# Substitutions in a minibinder against a Nostocales hydrolase-family protein

The target is a beta-lactamase hydrolase-family protein from Nostocales.

Target sequence: MIDNVLPINIVRKINQDLAISGQITPDQLQQLADDGYKSVLNLCFSDEPSFWQHEQEKSQLLGLSYINLPTKIANLTHPAANHIFQVIRELPKPLLIHCDNSKRSAAIVLLYISTKQGIAFEQVWQKTINLDLL

The site has a strand region, including R12, K13, I14, N15 and I20, with Q16 in an adjoining loop. It also has a helical region, where nonpolar A106, V109, L110, I113, V124 and L131 lie among polar residues such as K103, S114, Q117 and K127.

The binder is a helical protein of 91 residues. Starting sequence: MSELKDFKEMVEKMMKYAKEGKNEKIFDVAVEFAKKYKDDEDKALVALMLYNAALNGDEKFAKKVIDFVEKNPNPTFEEIGDFMGKLKESR

Structure prediction before any mutation:
Amino acid sequence: MIDNVLPINIVRKINQDLAISGQITPDQLQQLADDGYKSVLNLCFSDEPSFWQHEQEKSQLLGLSYINLPTKIANLTHPAANHIFQVIRELPKPLLIHCDNSKRSAAIVLLYISTKQGIAFEQVWQKTINLDLL
Amino acid sequence: MSELKDFKEMVEKMMKYAKEGKNEKIFDVAVEFAKKYKDDEDKALVALMLYNAALNGDEKFAKKVIDFVEKNPNPTFEEIGDFMGKLKESR
Repeated sequence: MIDNVLPINIVRKINQDLAISGQITPDQLQQLADDGYKSVLNLCFSDEPSFWQHEQEKSQLLGLSYINLPTKIANLTHPAANHIFQVIRELPKPLLIHCDNSKRSAAIVLLYISTKQGIAFEQVWQKTINLDLL
Repeated sequence: MSELKDFKEMVEKMMKYAKEGKNEKIFDVAVEFAKKYKDDEDKALVALMLYNAALNGDEKFAKKVIDFVEKNPNPTFEEIGDFMGKLKESR
């Protein structure tokens, strides 16, 4: 008897426009497309162990817009963050933002929604990075 | 046990500040909870979801989450997050 129980990263919907997760499987990507998602933003570097080399190809076959923006939170500058925010604004919704284990994605969404609501980027950044929250 | 009390206090504070339009205070409450429970993915995610709801003044969402927590003996934060996710799907 072969037991192939694999851990699956949970997709968590933050609001009507945005969801976050860790690395998704092909079945999860299919489910997102079936659920009406329109795009994927992948924050992983291509050399990360969980990186799915064919994710872009599969996303495109499913009719999803796909962008890979490798991101490291520890080194994130305000201009780099603004670039990511612009990509988030431009990608069709609902959008999945994912990384390896969801922590980077959560951090990016936190920064995005906070600054969108008028909280200064530097204030959000200082409180999150100095507290080692993510 | 005490983490569920902390969670309910976070919700109350966030909604109070939301009614007052004090977005920076809502953020501070979220940071305080995340700091206390750092390295806990499930708590971080529920805090982020609640923070988003509070920024948008979504009192109904907050009340449903509290009701869920009070109806279920010792819910895990994974279960709380799953419930919150289902609420967002229905909106």

Each step makes one substitution in the running best, the highest-ranked binder up to that point. All structures, and all verdicts on whether binding rises, falls or holds, are computed rather than measured.

## Step 1: F61→M

Is F61→M a predicted upgrade over the starting design for binding? No, it is a predicted downgrade.

Position 61 is in binder helix 4, and neither side chain keeps contact with the target. Elsewhere, binder D82 loses its salt bridge to target R12, and binder A34 moves from target L133 to L131. Replacing a rigid ring with a flexible chain may shift the binder's own packing. The starting design stays the running best.

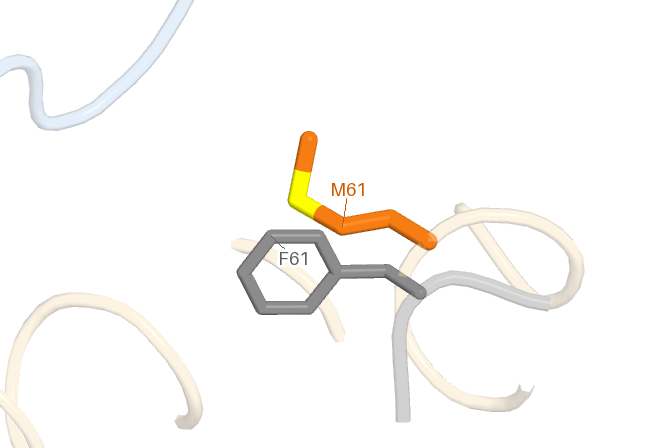
F61→M, with the old side chain gray and the new one orange; target residues, blue in other close-ups, are too distant to appear. Each close-up shows one of several predicted models, with close polar atoms joined by dashes; the text follows the consensus of the predictions, so the two can differ.

## Step 2: R91→Q

Does the R91→Q variant represent an improvement in computed binding? Yes, a computed improvement.

The binder's last residue only grazes target Q16, whether it is arginine or glutamine, so its own contacts do not explain the gain. Farther away, binder K38 now rests against target L133. Shedding a positive charge may also help near a target strand that carries R12 and K13. Q91 is carried forward.

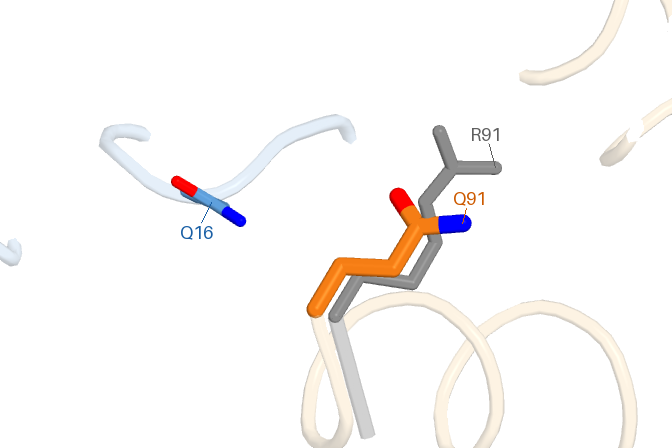
R91→Q beside target Q16.

## Step 3: L45→P

Is the L45→P variant predicted to hold the target more tightly? Seemingly not; its modelled grip loosens greatly.

In the running best, L45 of binder helix 3 lies against target I20. With proline there, the binder cannot be placed reliably on the target. Proline lacks the backbone NH that a helix needs, so it probably distorts helix 3 as well as removing a nonpolar contact. L45 stays.

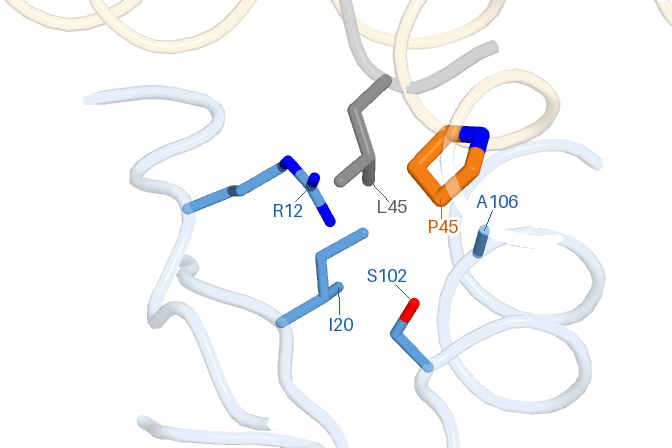
L45→P with target R12, I20, S102 and A106.

## Step 4: N52→F

Is N52→F an upgrade over the running best for predicted binding? No, it is a large downgrade.

Binder N52, in helix 3, hydrogen-bonds to target N15 and the backbone of I14, while touching I14 and I113. The phenylalanine variant has no dependable binding arrangement. Its ring cannot supply those hydrogen bonds and may be too bulky for the space. N52 is kept.

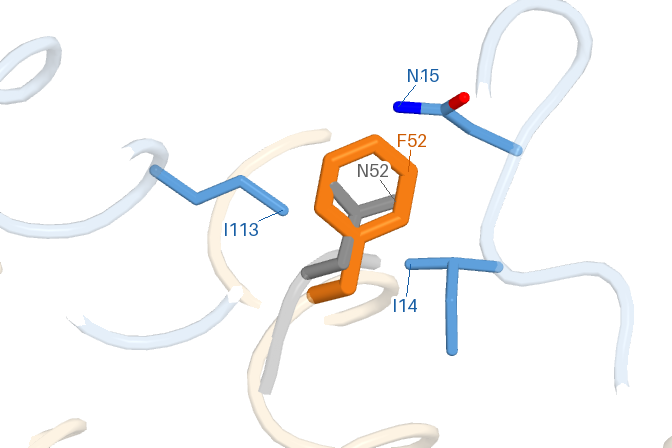
N52→F among target I14, N15 and I113.

## Step 5: L55→N

Does L55→N improve modelled binding to the target? No, it is a severe regression.

L55, farther along binder helix 3, nestles against target I113 and Q117. With asparagine, the binder's position becomes uncertain. A shorter, polar side chain is likely a poor cover for the hydrocarbon surface of target I113. The running best keeps its leucine.

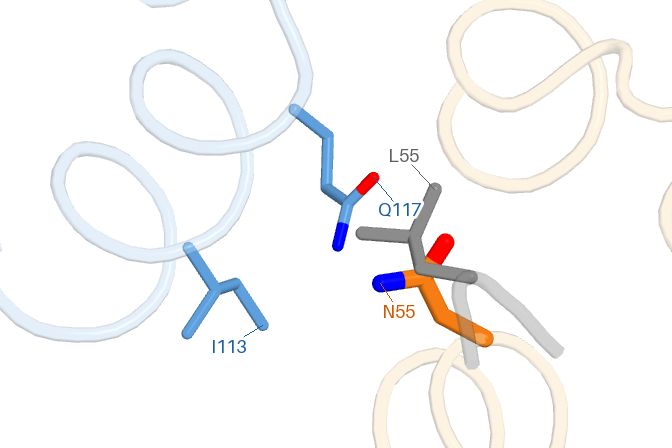
L55→N, with the variant laid onto the earlier design's pose, beside target I113 and Q117.

## Step 6: K88→I

Is the K88→I variant expected to hold on more tightly? Seemingly yes, and by a wide predicted margin.

K88, in binder helix 5, only brushes target K13, I14 and Q16. Isoleucine settles against all of these and N15. A compact, branched side chain plausibly covers the nonpolar parts of this stretch without bringing a like charge near target K13. The gain comes even though binder L45 loses its contact with target I20, and binder N52 its hydrogen bond to the target I14 backbone. I88 joins Q91 in the running best.

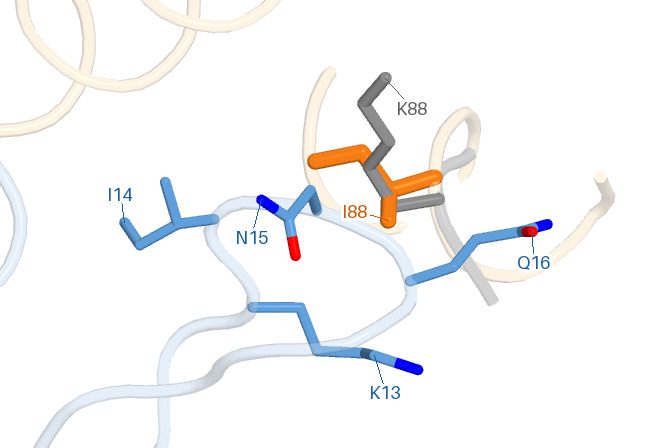
K88→I alongside target K13, I14, N15 and Q16.

## Step 7: I88→A

Is I88→A a computed upgrade for binding? No, it is a steep downgrade.

Where binder I88 lies along target K13 through Q16, alanine makes only a glancing contact with Q16. Alanine is also uncharged, so removing lysine's charge seems insufficient to explain step 6. The side chain apparently has to fill the space too. I88 remains.

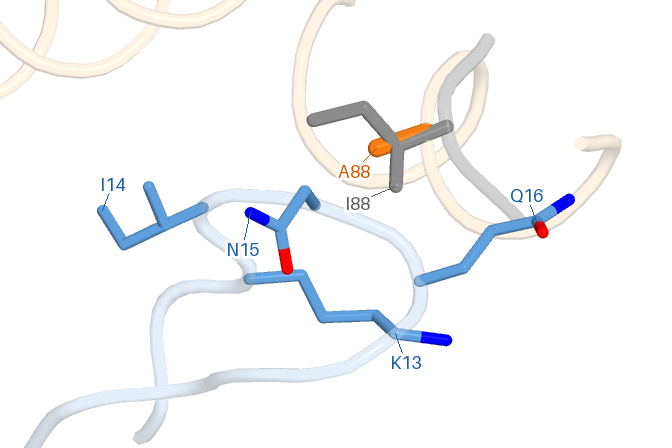
I88→A facing target K13, I14, N15 and Q16.

## Step 8: K38→Y

Does the K38→Y variant represent an improvement in predicted binding? No, a major regression.

K38 sits in the binder loop between helices 2 and 3 and has no persistent target contact in the current running best. Even so, tyrosine leaves the complex without a trustworthy arrangement. The contacts do not explain this, though a large ring might disturb the loop. K38 is retained.

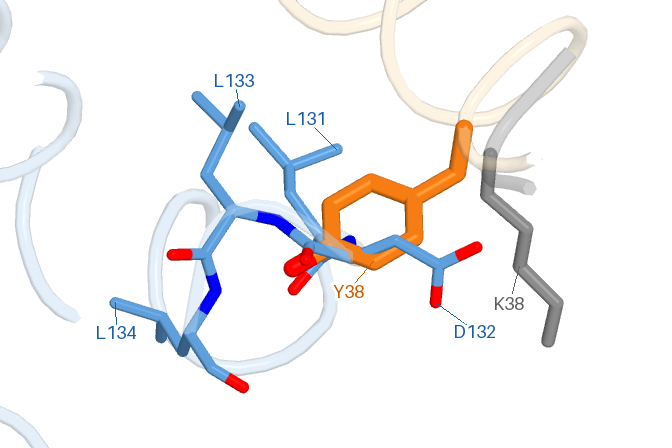
K38→Y, with the variant laid onto the earlier design's pose, near target L131, D132, L133 and L134.

## Step 9: L48→S

Does the L48→S variant hold the target more tightly in the prediction? Seemingly not; its modelled grip is far looser.

From binder helix 3, L48 touches target I14 in the strand region and A106 and L110 in the helical region. With serine, no convincing placement emerges. A small hydroxyl side chain presumably cannot fill the hydrophobic patch joining the two parts of the site. L48 stays.

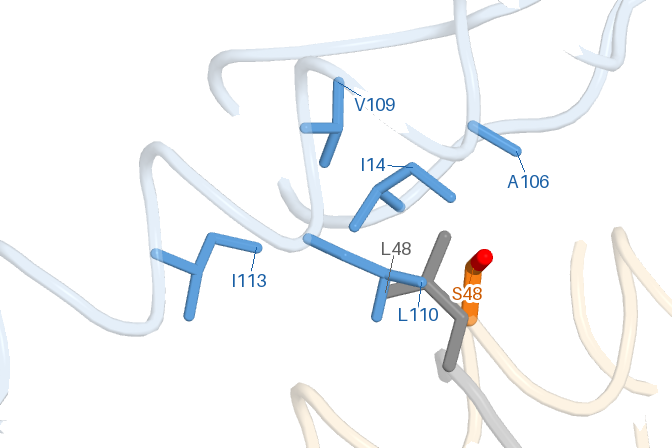
L48→S with target I14, A106, V109, L110 and I113.

## Step 10: S90→E

Is S90→E an upgrade over the running best for modelled binding? No, it is a sideways move.

At the end of binder helix 5, neither serine nor glutamate makes lasting contact with the target. The added charge apparently has no partner to attract or repel. The running best keeps S90.

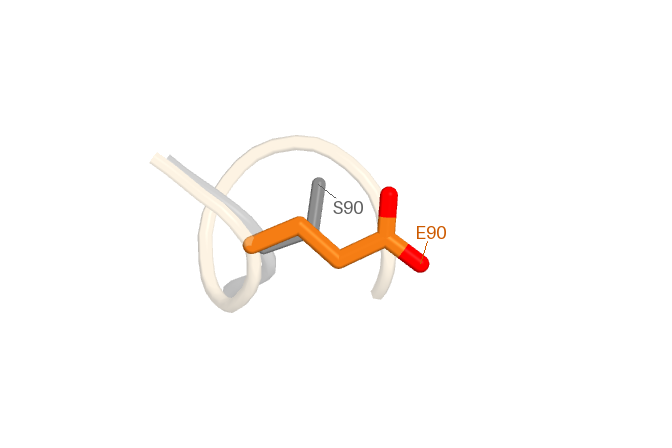
S90→E, with no target residue near enough to be drawn.

## Step 11: K38→E

Does K38→E bring an improvement in computed binding? No, a large regression.

Although binder K38 has no regular partner on the target, reversing its charge leaves the binding arrangement unresolved. Repulsion from target D132 is conceivable, but would not account for tyrosine in step 8. Together the two steps suggest that this loop favors lysine's positive charge or its shape, for reasons the contacts do not reveal. K38 is kept.

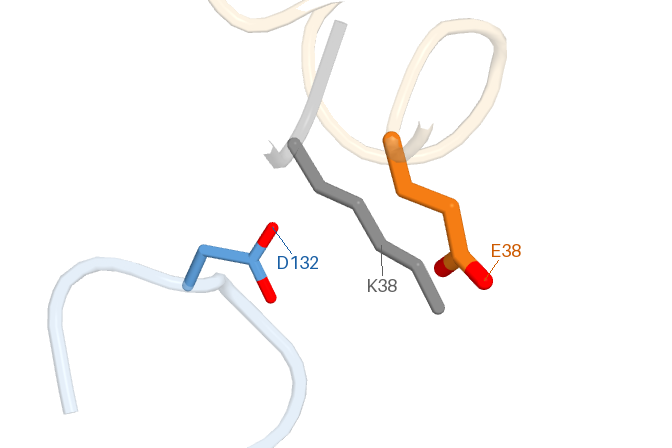
K38→E, with the variant laid onto the earlier design's pose, near target D132.

## Step 12: A44→I

Is the A44→I variant predicted to hold on more tightly? Seemingly yes; its computed grip tightens.

A44, in binder helix 3, makes no consistent contact, whereas isoleucine just reaches target K103 and A106. Nearby, binder K38 gains a backbone hydrogen bond to target K103, binder D39 forms a salt bridge with that same lysine, and binder L48 adds contact with target V109. The extra bulk may help mainly by seating its neighbors. I44 is carried forward with I88 and Q91.

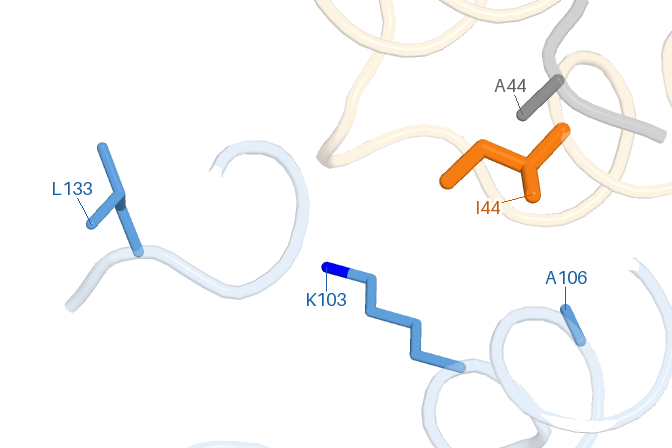
A44→I with target K103, A106 and L133.

## Step 13: I88→K

Is I88→K a predicted upgrade for binding? No, it is a sharp downgrade.

Binder I88 now rests on target K13, N15 and Q16, while the restored lysine only skims K13 and I14. Binder N52 also loses its packing against target N15, and binder E89 its contact with target K13. The predicted advantage of isoleucine therefore holds with I44 present, and I88 stays.

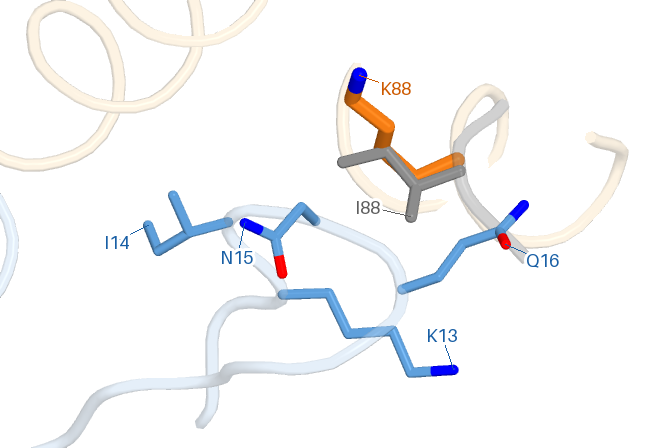
I88→K next to target K13, I14, N15 and Q16.

## Step 14: G81→D

Does the G81→D variant represent an improvement in modelled binding? No, a substantial regression.

G81, in binder helix 5, hydrogen-bonds through its backbone to target R12. Aspartate instead presses against R12 and forms a salt bridge with it. Binder D42 also pairs with R12, and binder F27 gains contact with target I119. However, binder M49 loses touch with R12, and binder K38 and D39 lose their links to target K103.

Glycine probably leaves room for the arginine, and filling that room may shift the wider interface. New salt bridges need not repay what they displace. G81 is retained.

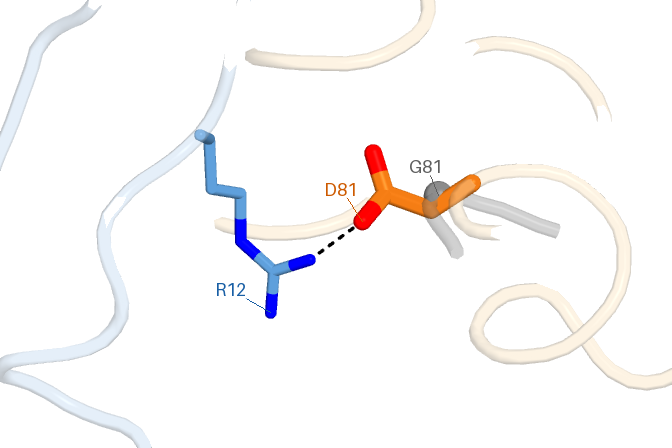
G81→D beside target R12.

## Step 15: E78→A

Is the E78→A variant expected to hold the target more tightly? Seemingly not; its predicted grip stays similar.

E78, in binder helix 5, hydrogen-bonds to target R12 through its backbone, which alanine does too. The backbone hydrogen bond from binder K38 to target K103 disappears without evident cost. The glutamate side chain seems dispensable, but with no gain the running best is unchanged.

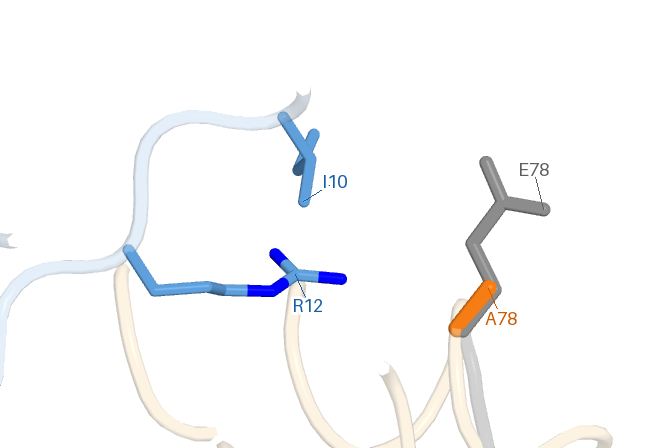
E78→A with target I10 and R12.

## Step 16: E24→A

Is E24→A an upgrade over the running best for computed binding? No, it is a sideways move.

E24, in binder helix 2, leans on target I119 and hydrogen-bonds to Q123. Alanine scarcely reaches either. The lost hydrogen bond may be worth little because water can satisfy the same groups. E24 stays.

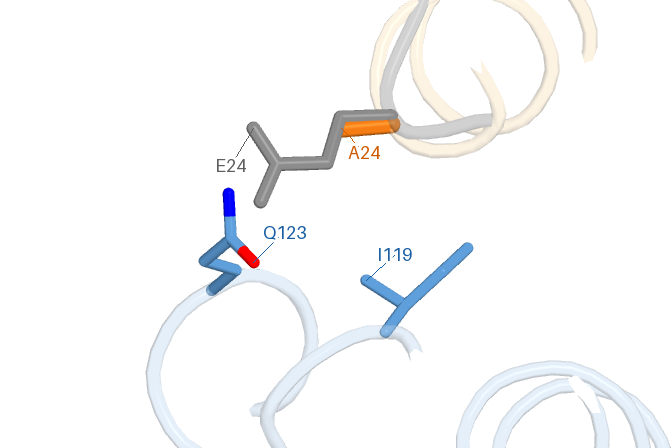
E24→A near target I119 and Q123.

## Step 17: E24→T

Does E24→T improve predicted binding? No, it comes out neither better nor worse.

Threonine offers a hydroxyl, but like alanine it loses the hydrogen bond to target Q123 and makes only light contact with Q123 and I119. Similar results for three different side chains suggest a tolerant position. The running best keeps E24.

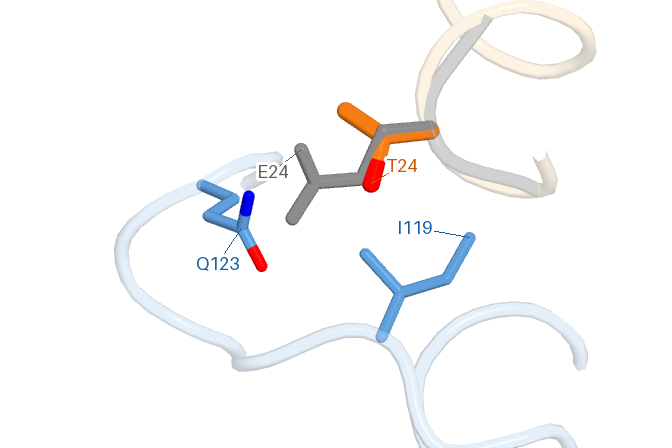
E24→T near target I119 and Q123.

## Step 18: I88→Y

Is the I88→Y variant predicted to hold on more tightly? Seemingly not; its modelled grip weakens greatly.

Tyrosine keeps isoleucine's contacts with target K13, N15 and Q16, and adds both packing against I14 and a hydrogen bond to its backbone. Yet binder K38 and D39 let go of target K103, and binder M49 of target R12, as in step 14. The ring may be too large to fit without moving the binder, so richer local contact comes at a cost elsewhere. I88 is kept.

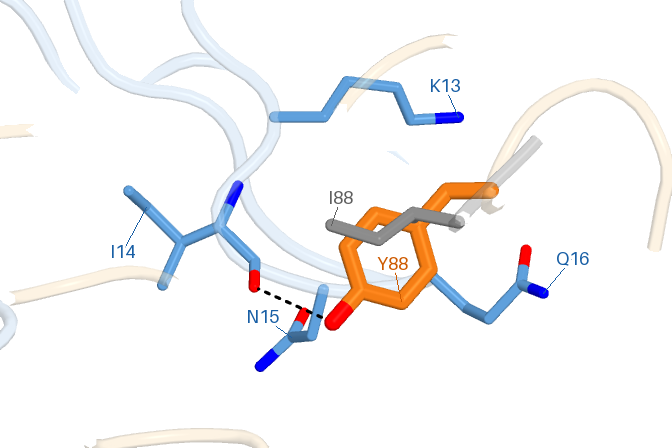
I88→Y against target K13, I14, N15 and Q16.

## The overall best design

The best design is the one from step 12, combining A44→I, K88→I and R91→Q. Its predicted binding is far better than that of the start, and its interface is modelled with confidence.

Final sequence: MSELKDFKEMVEKMMKYAKEGKNEKIFDVAVEFAKKYKDDEDKILVALMLYNAALNGDEKFAKKVIDFVEKNPNPTFEEIGDFMGKLIESQ

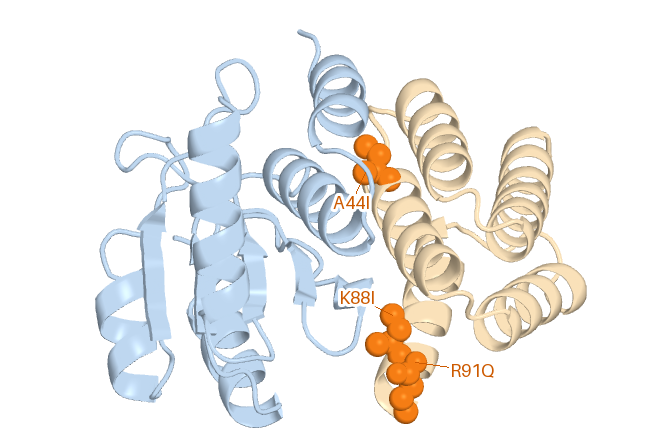
The whole final complex, with the target pale blue, the binder pale orange and the side chains that differ from the start as orange spheres.

## What this target wants from a binder

The predictions favor a binder whose helix 3 spans both parts of the site. Leucines at binder positions 45, 48 and 55 cover nonpolar target surface, including I20, I14, L110 and I113, while binder N52 supplies a small amide that hydrogen-bonds to the target strand. Isoleucine is preferred to alanine at binder position 44.

In binder helix 5, they favor a medium-sized, branched hydrophobic residue at 88, where isoleucine far outranks lysine, alanine and tyrosine, and glycine over aspartate at 81. Lysine is preferred at loop position 38, and glutamine over arginine at 91. Binder positions 24, 78 and 90 tolerate the substitutions tried. In helix 2, binder F27 and V31 provide nonpolar contacts and D28 pairs with target K127, though no step tests them.

The predictions argue against proline at binder position 45, small polar residues at 48 or 55, an aromatic ring at 52, tyrosine or glutamate at 38, and methionine in place of F61. They also disfavor adding a local hydrogen bond or salt bridge at the expense of existing contacts around target R12 and K103.